The starting design is a 118-residue nanobody directed at 3-dehydroquinate synthase from Tetragenococcus, and it has no well-defined position on its target. None of these binders has been made or tested, so structures and binding effects alike are computed.

The target sequence, possibly a single domain: MICCSKKIYQNVVFLDQTIVQQQIDEKLLDLQLLIKTGLVSDYSFLQRLFKSFPTRKQLQQSSFIAFVEDAIQLHQHYASIIASYGTTFEKAFYLTENGHLLSAHMKRLLGLLLQLFWNLELNDVTFQIKNFMLWLKKLGYLLELPATLSVGEYLEQVLTLQKEKSMLVLSDIGEIGYRQVADERTVINAIERYQKIISEI

The starting nanobody: QVQLVESGGGLVQAGGSLRLSCAASGSTSNILVMGWYRQAPGKQRDFLAVINKNGRTHYADSVKGRFTISRDNAKNTAYLQMNSLKVEDTAVYYCAALQLGEDDTDYWGQGTQVTVSS

Predicted starting complex, target first:
């Protein structure tokens, strides 16, 4: 049985059109999981996604099937690790005033990206983060944190949640390395750098 | 199930060296990463070094150049060579393993004491 788009799709919740005026193409929902799969478990898979879908137009015109089949193989080996990456930042949105109003898939996307930015504060992994974020923007992802989000409250929730289970850290893109208790300064730096890069692209 | 047993701790004079070993047993075929942490009294457990199945390593800044992690995959054993030891390195040293699987579960040893005297 092929668990292609249906399995990937299960991890995505449609936007609440009443509160967040966001529409996300079904392909973008599927691609979000493929991008996460590559970031966490296989850098060459991520590079293939970039080469095949450099913009939204190529994404609309092309089939995902080979990528979904490859992702299924990666999930058979890495499913729990892929699923858990970014979840501390994701859960913090549910617990933060005005953050809980984001759709489920926006919480998941922003949680993934903020954990990646935090990861890059901790080690010397070489990754062209600005080019990556520009690519996501060209694909049509909405990347801004809500203007009404209390960053101080959000930070408190992240720090509280990670006390129960320290966060995963990639030692390289596509390679899980270790767990680390988050330092407040590194989380602050991650959020500030995220906002700066989003303002520049 | 994975069990981790550390050995090689003890008393050493400042400037000296010590080699810690961590032997993994049980269902070891899916161990993705092995690593070392330490905890001084009253402090949080600190990350030191990690090595994956392919031999790639990563180190905390505080120990780069002084500590070296290595791994013998055939023996399912990780080693931490600690050189130029300082009194500040005094702590309980823990081995950890991250296993591939359906659960996101870490395994920890019971720790070995390292004491560096001046």
């Amino acid at each position: 049985m092929i668990c292609c788009s249906k399995k990937i799709y299960q991890n995505v919740v449609f936007l609440d059109q009443t509160i967040v005026q966001q529409q996300i193409d079904e392909k973008l929902l599927d691609l979000q999981l493929l991008i996460k799969t590559g970031l966490v478990s296989d850098y060459s898979f991520l590079q293939r996604l970039f080469k095949s879908f450099p913009t939204r137009k190529q994404l609309q015109q092309s089939s995902f099937i080979a990528f979904v089949e490859d992702a299924i193989q990666l999930h058979q080996h890495y499913a729990s690790i892929i699923a858990s990456y970014g979840t501390t930042f994701e859960k913090a949105f549910y617990l933060t005033e005005n953050g809980h109003l984001l759709s489920a898939h926006m919480k998941r996307l922003l949680g993934l990206l903020l954990q990646l930015f935090w990861n890059l504060e901790l080690n010397d992994v070489t990754f062209q983060i600005k080019n990556f974020m520009l690519w996501l923007k060209k694909l049509g992802y909405l990347l801004e944190l809500p203007a009404t989000l209390s960053v101080g409250e959000y930070l408190e929730q992240v720090l509280t949640l990670q006390k129960e289970k320290s966060m995963l850290v990639l030692s390289d893109i596509g390679e899980i390395g270790y767990r680390q208790v988050a330092d407040e300064r590194t989380v602050i730096n991650a959020i500030e750098r995220y906002q700066k890069i989003i303002s520049e692209i | 199930q994975v069990q981790l047993v550390e050995s090689g701790g003890g008393l050493v004079q400042a400037g000296g060296s010590l080699r810690l070993s961590c032997a993994a047993s049980g269902s070891t075929s899916n161990i993705l990463v092995m690593g070392w942490y330490r905890q001084a009294p009253g402090k949080q457990r600190d990350f030191l070094a990690v090595i994956n199945k392919n031999g790639r390593t990563h180190y905390a800044d505080s120990v780069k150049g002084r500590f070296t992690i290595s791994r013998d995959n055939a023996k399912n054993t990780a080693y931490l060579q600690m050189n130029s030891l300082k009194v500040e390195d005094t702590a309980v040293y823990y081995c950890a393993a991250l296993q591939l699987g359906e659960d996101d579960t870490d395994y920890w040893g019971q720790g070995t004491q390292v004491t560096v005297s001046s």

Numbering runs sequentially along each chain, not by an antibody scheme. All substitutions are in the binder.

## Variant 1: R56Y and H58Y

The predicted verdict on R56Y with H58Y is weaker binding than the start. Two aromatic rings in CDR2 offer broad packing surfaces, but the nanobody still finds no settled pose, so no contact explains the loss.

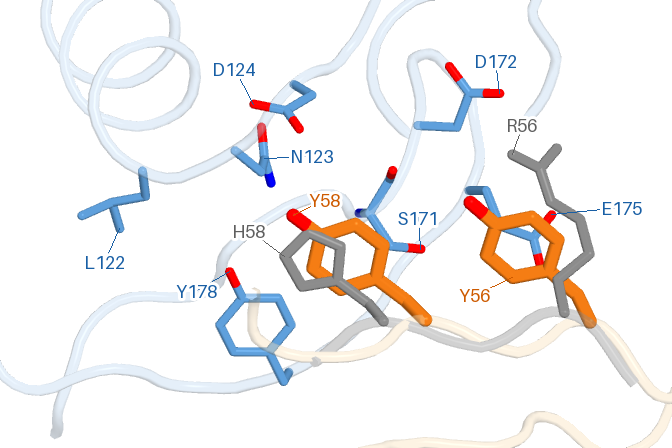
R56Y and H58Y near target N123, E175 and Y178, with old side chains gray, new ones orange and target residues blue. These views use one predicted model apiece and draw its polar contacts as dashes; the text follows the consensus of the predictions, so the two can differ.

## Variant 2: R56D

In complex with the target, R56D is predicted to reduce affinity. It reverses a CDR2 charge, but with placement still uncertain, I cannot tie the result to a target residue.

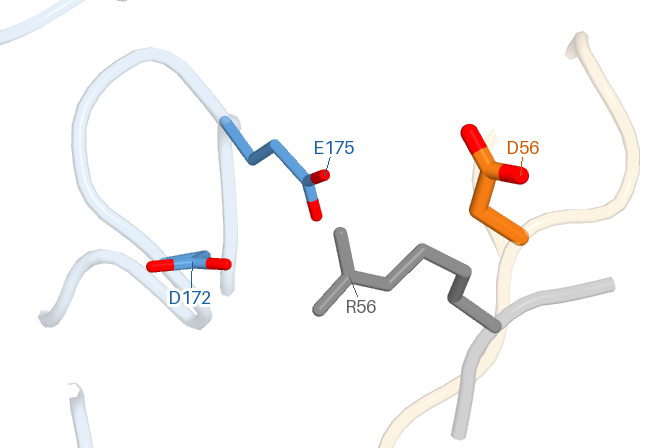
R56D with target D172 and E175.

## Variant 3: R56L and H58N

R56L with H58N weakens modelled binding, again without a reliable pose. All three variants so far remove the arginine, which hints that it is useful.

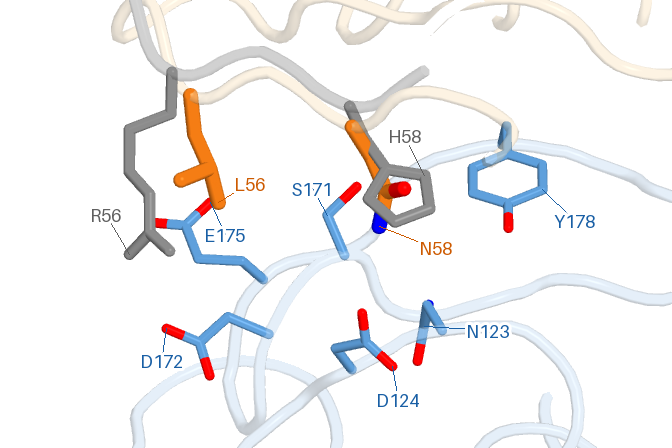
R56L and H58N with target N123, D172, E175 and Y178.

## Variant 4: G101L

For G101L, the computed verdict is little change. A flexible CDR3 glycine gains a hydrophobic side chain, but the pose stays unresolved and the substitution is not kept.

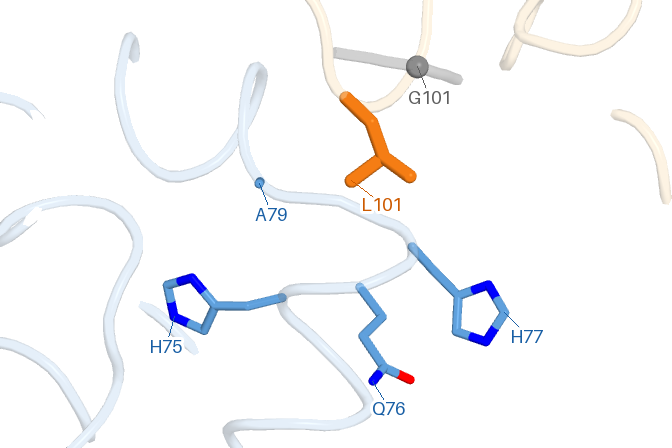
G101L with target H75, Q76, H77 and A79.

## Variant 5: D106E

D106E is expected to lower affinity. It keeps this CDR3 charge and extends it by one methylene. There are no dependable contacts to say why that hurts.

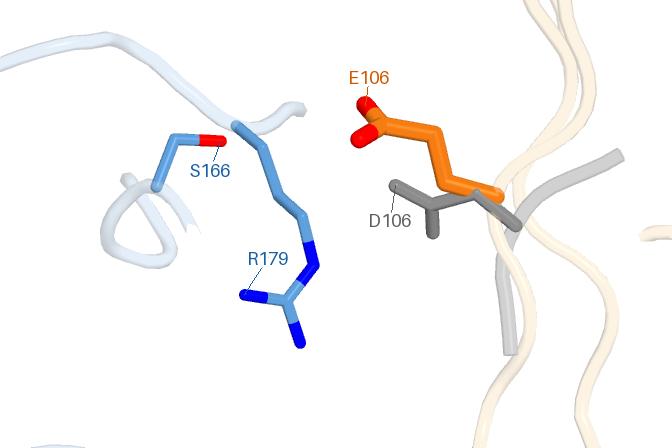
D106E with target S166 and R179.

## Variant 6: V50L

V50L weakens predicted binding. Leucine is a longer hydrophobe at the start of CDR2, but an unsettled pose cannot show whether size is the problem. The start remains the running best.

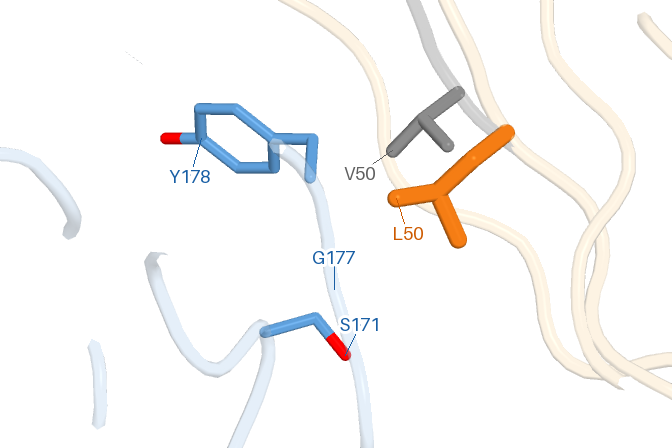
V50L with target S171, G177 and Y178.

## Variant 7: L32D and N54R

With L32D and N54R, the predicted verdict is improved binding. The nanobody now has a defined pose. Its D32, in CDR1, makes no consistent contact, and its R54, in CDR2, only grazes target Y78 on a helix. These slim contacts do not explain the gain, and neither substitution can take sole credit. Both carry forward in the new running best.

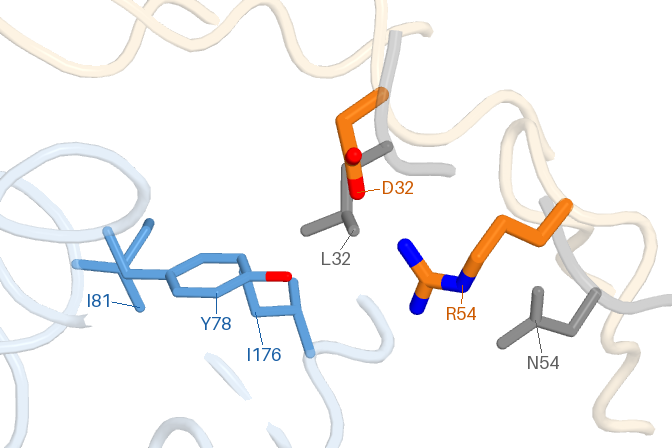
L32D and N54R with target Y78, I81 and I176.

## Variant 8: H58N and E102D

Together, H58N and E102D are predicted to reduce affinity sharply. In the running best, binder H58 rests against target N123, S171 and Y178, while E102 in CDR3 lies against target I2. Both side chains shrink, and the pose becomes uncertain.

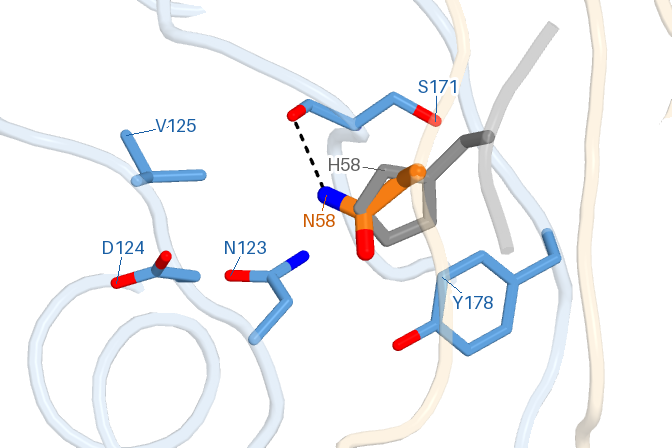
H58N with target N123, S171 and Y178.

## Variant 9: H58N

H58N alone weakens modelled binding. It is enough to unsettle the pose, probably because a small amide cannot replace the ring lying against target N123, S171 and Y178. The loss is milder than with the pair, suggesting that E102D adds a cost.

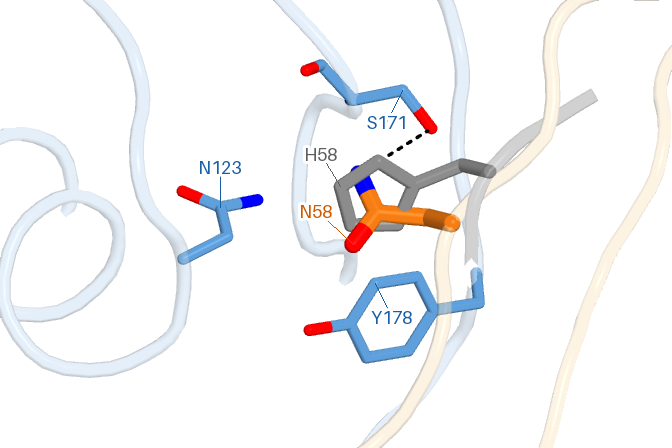
H58N on its own, with target N123, S171 and Y178.

## Variant 10: L98Y

The computed verdict on L98Y is much weaker binding. This CDR3 leucine only brushes target I81, I176 and R179, yet tyrosine leaves no reliable pose. I infer that the space between the target's helix and strand does not suit a large ring.

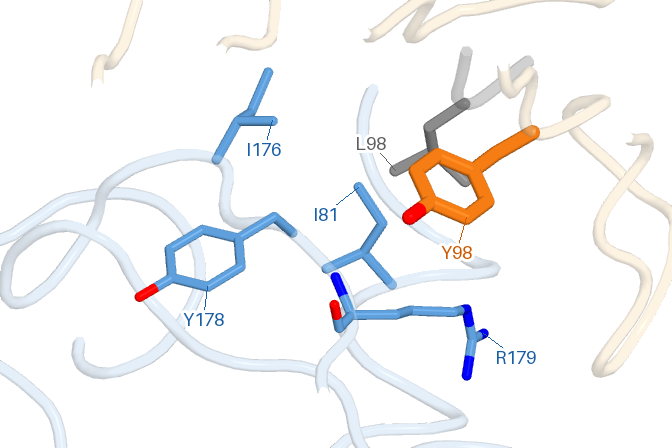
L98Y with target I81, I176, Y178 and R179.

## Variant 11: L100P

L100P is expected to reduce affinity. This CDR3 leucine lies across target Y78 and I81 on the helix. Proline keeps only I81, and binder D104 loses its own contact with that residue. Shorter reach and a constrained backbone could both contribute.

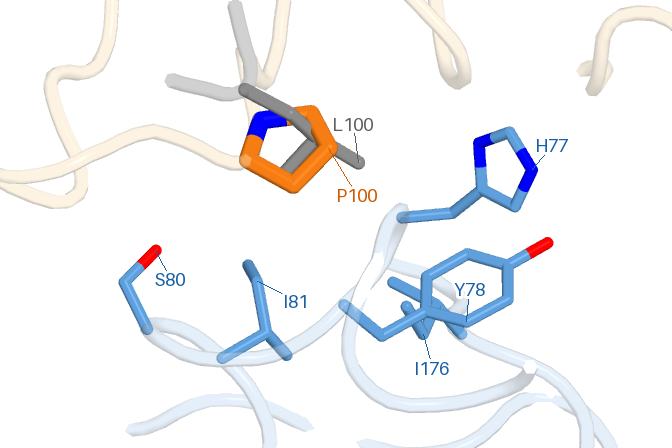
L100P with target H77, Y78 and I81.

## Variant 12: E102V

E102V weakens predicted binding. The glutamate rests against target I2, which might seem to invite a hydrophobe, but with valine the pose is no longer dependable. Valine and the earlier aspartate are both shorter, so reach may matter.

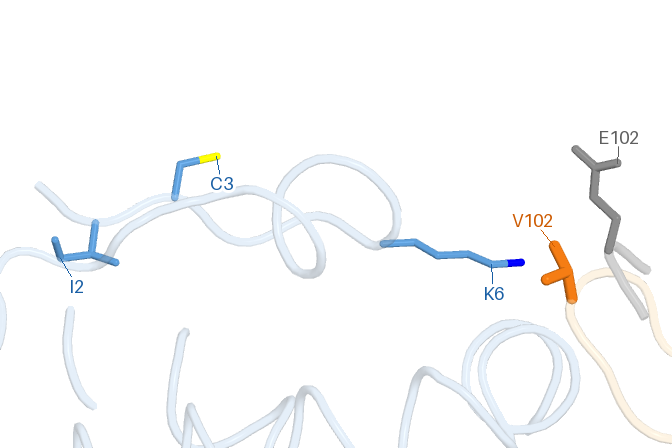
E102V with target I2, C3 and K6.

## Variant 13: V50R

For V50R, the modelled verdict is a large loss of binding. The valine sits against target G177 and Y178 on a strand, and arginine unsettles the whole pose. Since leucine also fared worse, this spot probably suits a compact side chain.

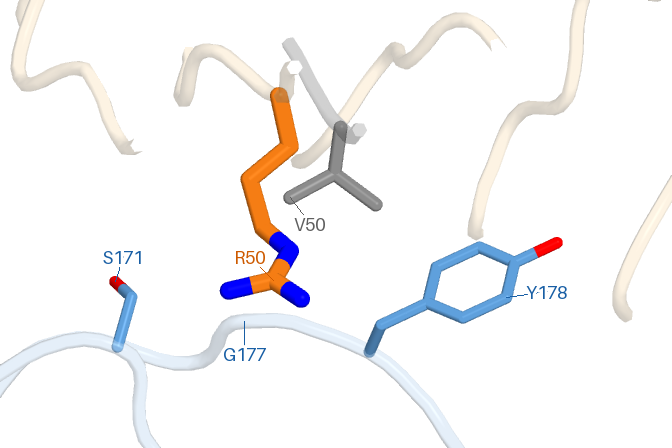
V50R with target S171, G177 and Y178.

## Variant 14: R56A and H58Q

R56A with H58Q is predicted to cut affinity severely. The pair removes both the arginine's salt bridge to target E175 and the histidine ring against target N123, S171 and Y178. No clear pose survives, and the blame cannot be apportioned.

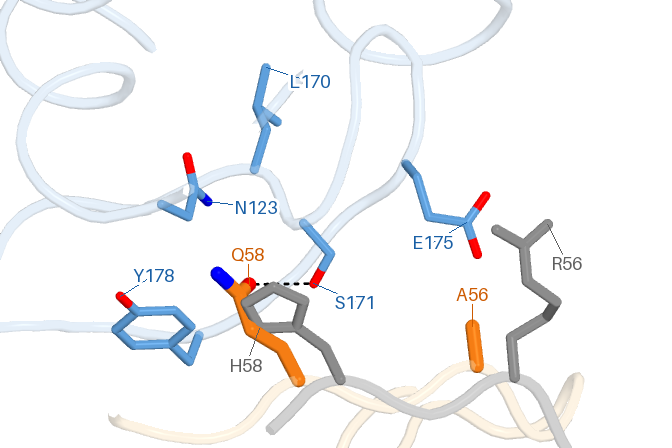
R56A and H58Q with target N123, S171, E175 and Y178.

## Variant 15: L98I

L98I greatly strengthens predicted binding. Where leucine skims target I81, I176 and R179, isoleucine packs properly against R179, although binder V50 loses contact with target Y78's strand counterpart in the site, Y178. The two isomers are the same size, so branching nearer the backbone presumably fits better than either leucine or the bulkier tyrosine. I98 joins the running best.

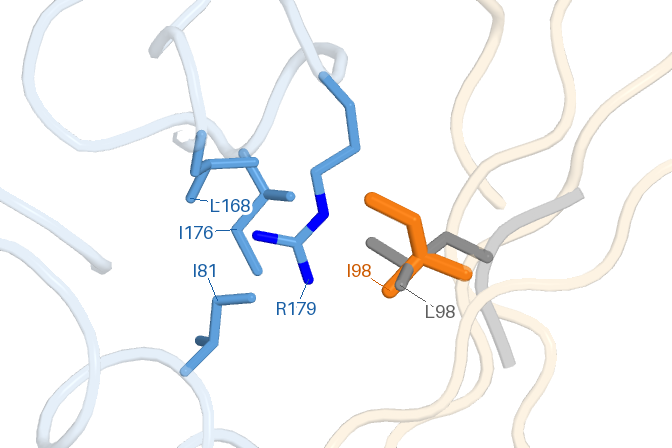
L98I with target I81, L168, I176 and R179.

## Variant 16: D32L

The computed verdict on D32L, which restores the original residue, is much weaker binding. The aspartate now lightly touches target Y78 and I176, and leucine packs against I176. Binder Q44 also gains contact with target V181, and binder R56 a salt bridge to target D172. However, binder V33 loses target I176, and binder I98 loses target R179. Leucine seems to win its contact by shifting the rest of the interface, and D32 stays.

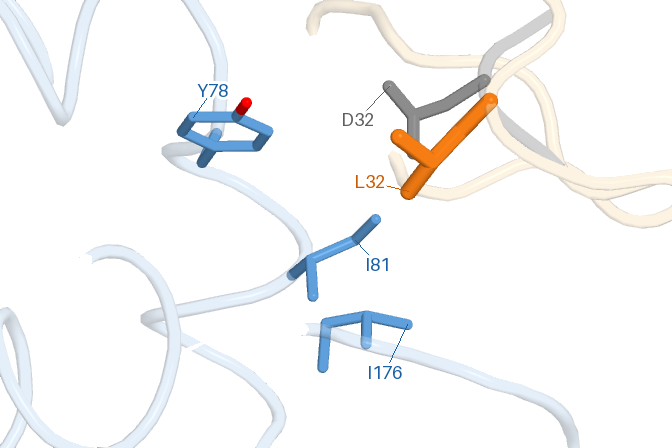
D32L with target Y78, I81 and I176.

## Variant 17: V33S

V33S is predicted to enhance affinity substantially. This CDR1 valine leans on target I176, whereas serine hydrogen-bonds to the backbone of target G177. Binder N52 and R54 gain hydrogen bonds to the backbones of target I176 and S41, respectively, and binder V50 regains target Y178.

In exchange, binder R56 loses its salt bridge to target E175, and binder D104 its backbone hydrogen bond to target S80. A small hydroxyl probably lets the nanobody seat more snugly along the strand. S33 carries forward.

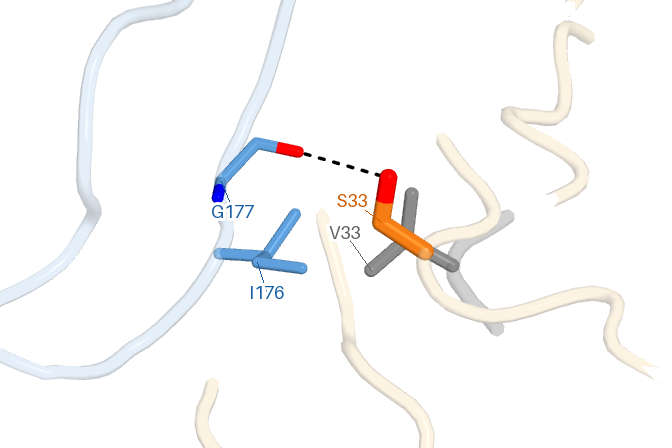
V33S with target I176 and G177.

## Variant 18: S33F and D106R

S33F with D106R greatly weakens modelled binding. Phenylalanine replaces the hydroxyl bonded to target G177 with a bulky ring, and arginine puts a positive charge where aspartate forms a salt bridge with target R179. Either could account for the loss of a defined pose.

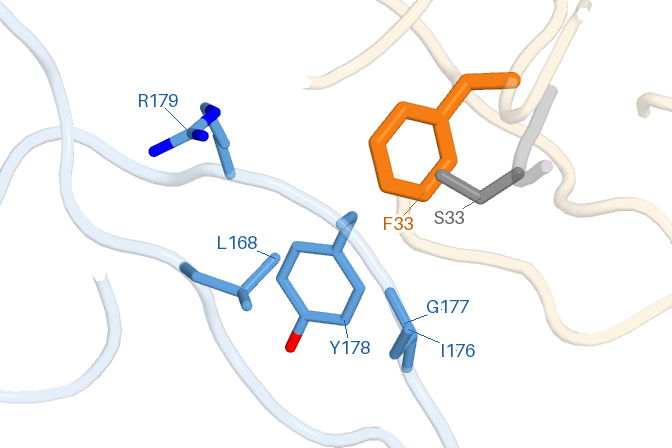
S33F with target I176, G177, Y178 and R179.

## What the target wants

The best design overall is variant 17, carrying L32D, V33S, N54R and L98I. It has a well-defined interface and is predicted to bind far better than the start.

Its sequence: QVQLVESGGGLVQAGGSLRLSCAASGSTSNIDSMGWYRQAPGKQRDFLAVINKRGRTHYADSVKGRFTISRDNAKNTAYLQMNSLKVEDTAVYYCAAIQLGEDDTDYWGQGTQVTVSS

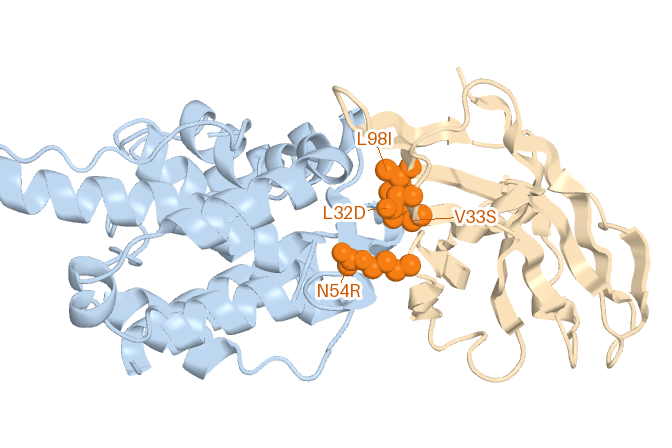
The final complex, with the target pale blue, the binder pale orange and side chains that differ from the start as orange spheres.

Along the target strand from E175 to R179, the predictions favor hydrogen bonds to the backbone, supported by close packing. Binder S33, N52 and framework Y37 bond to target G177, I176 and R179, respectively. Compact V50 and β-branched I98 pack beside them, while the rings of binder F47 and H58 meet target Y178.

On the target helix, the predictions favor leucine at binder position 100, covering H77, Y78 and I81. Aspartate is preferred to leucine at 32, where it now hydrogen-bonds to target H77, and the backbone of binder G101 bonds to target S80.

The favored charges are complementary. Binder R54 and R56 pair with target E175 and D172, respectively. Binder D104 and D106 pair with target R179, and D104 also with target K165. Some of these roles, including those of Y37, F47, N52 and D104, rest on the modelled structure alone.

The predictions disfavor extra bulk at 50 and 98, proline at 100, and losing R56, the H58 ring or the reach of E102. A large ring at 33 and a positive charge at 106 also look unfavorable, though they are seen only together.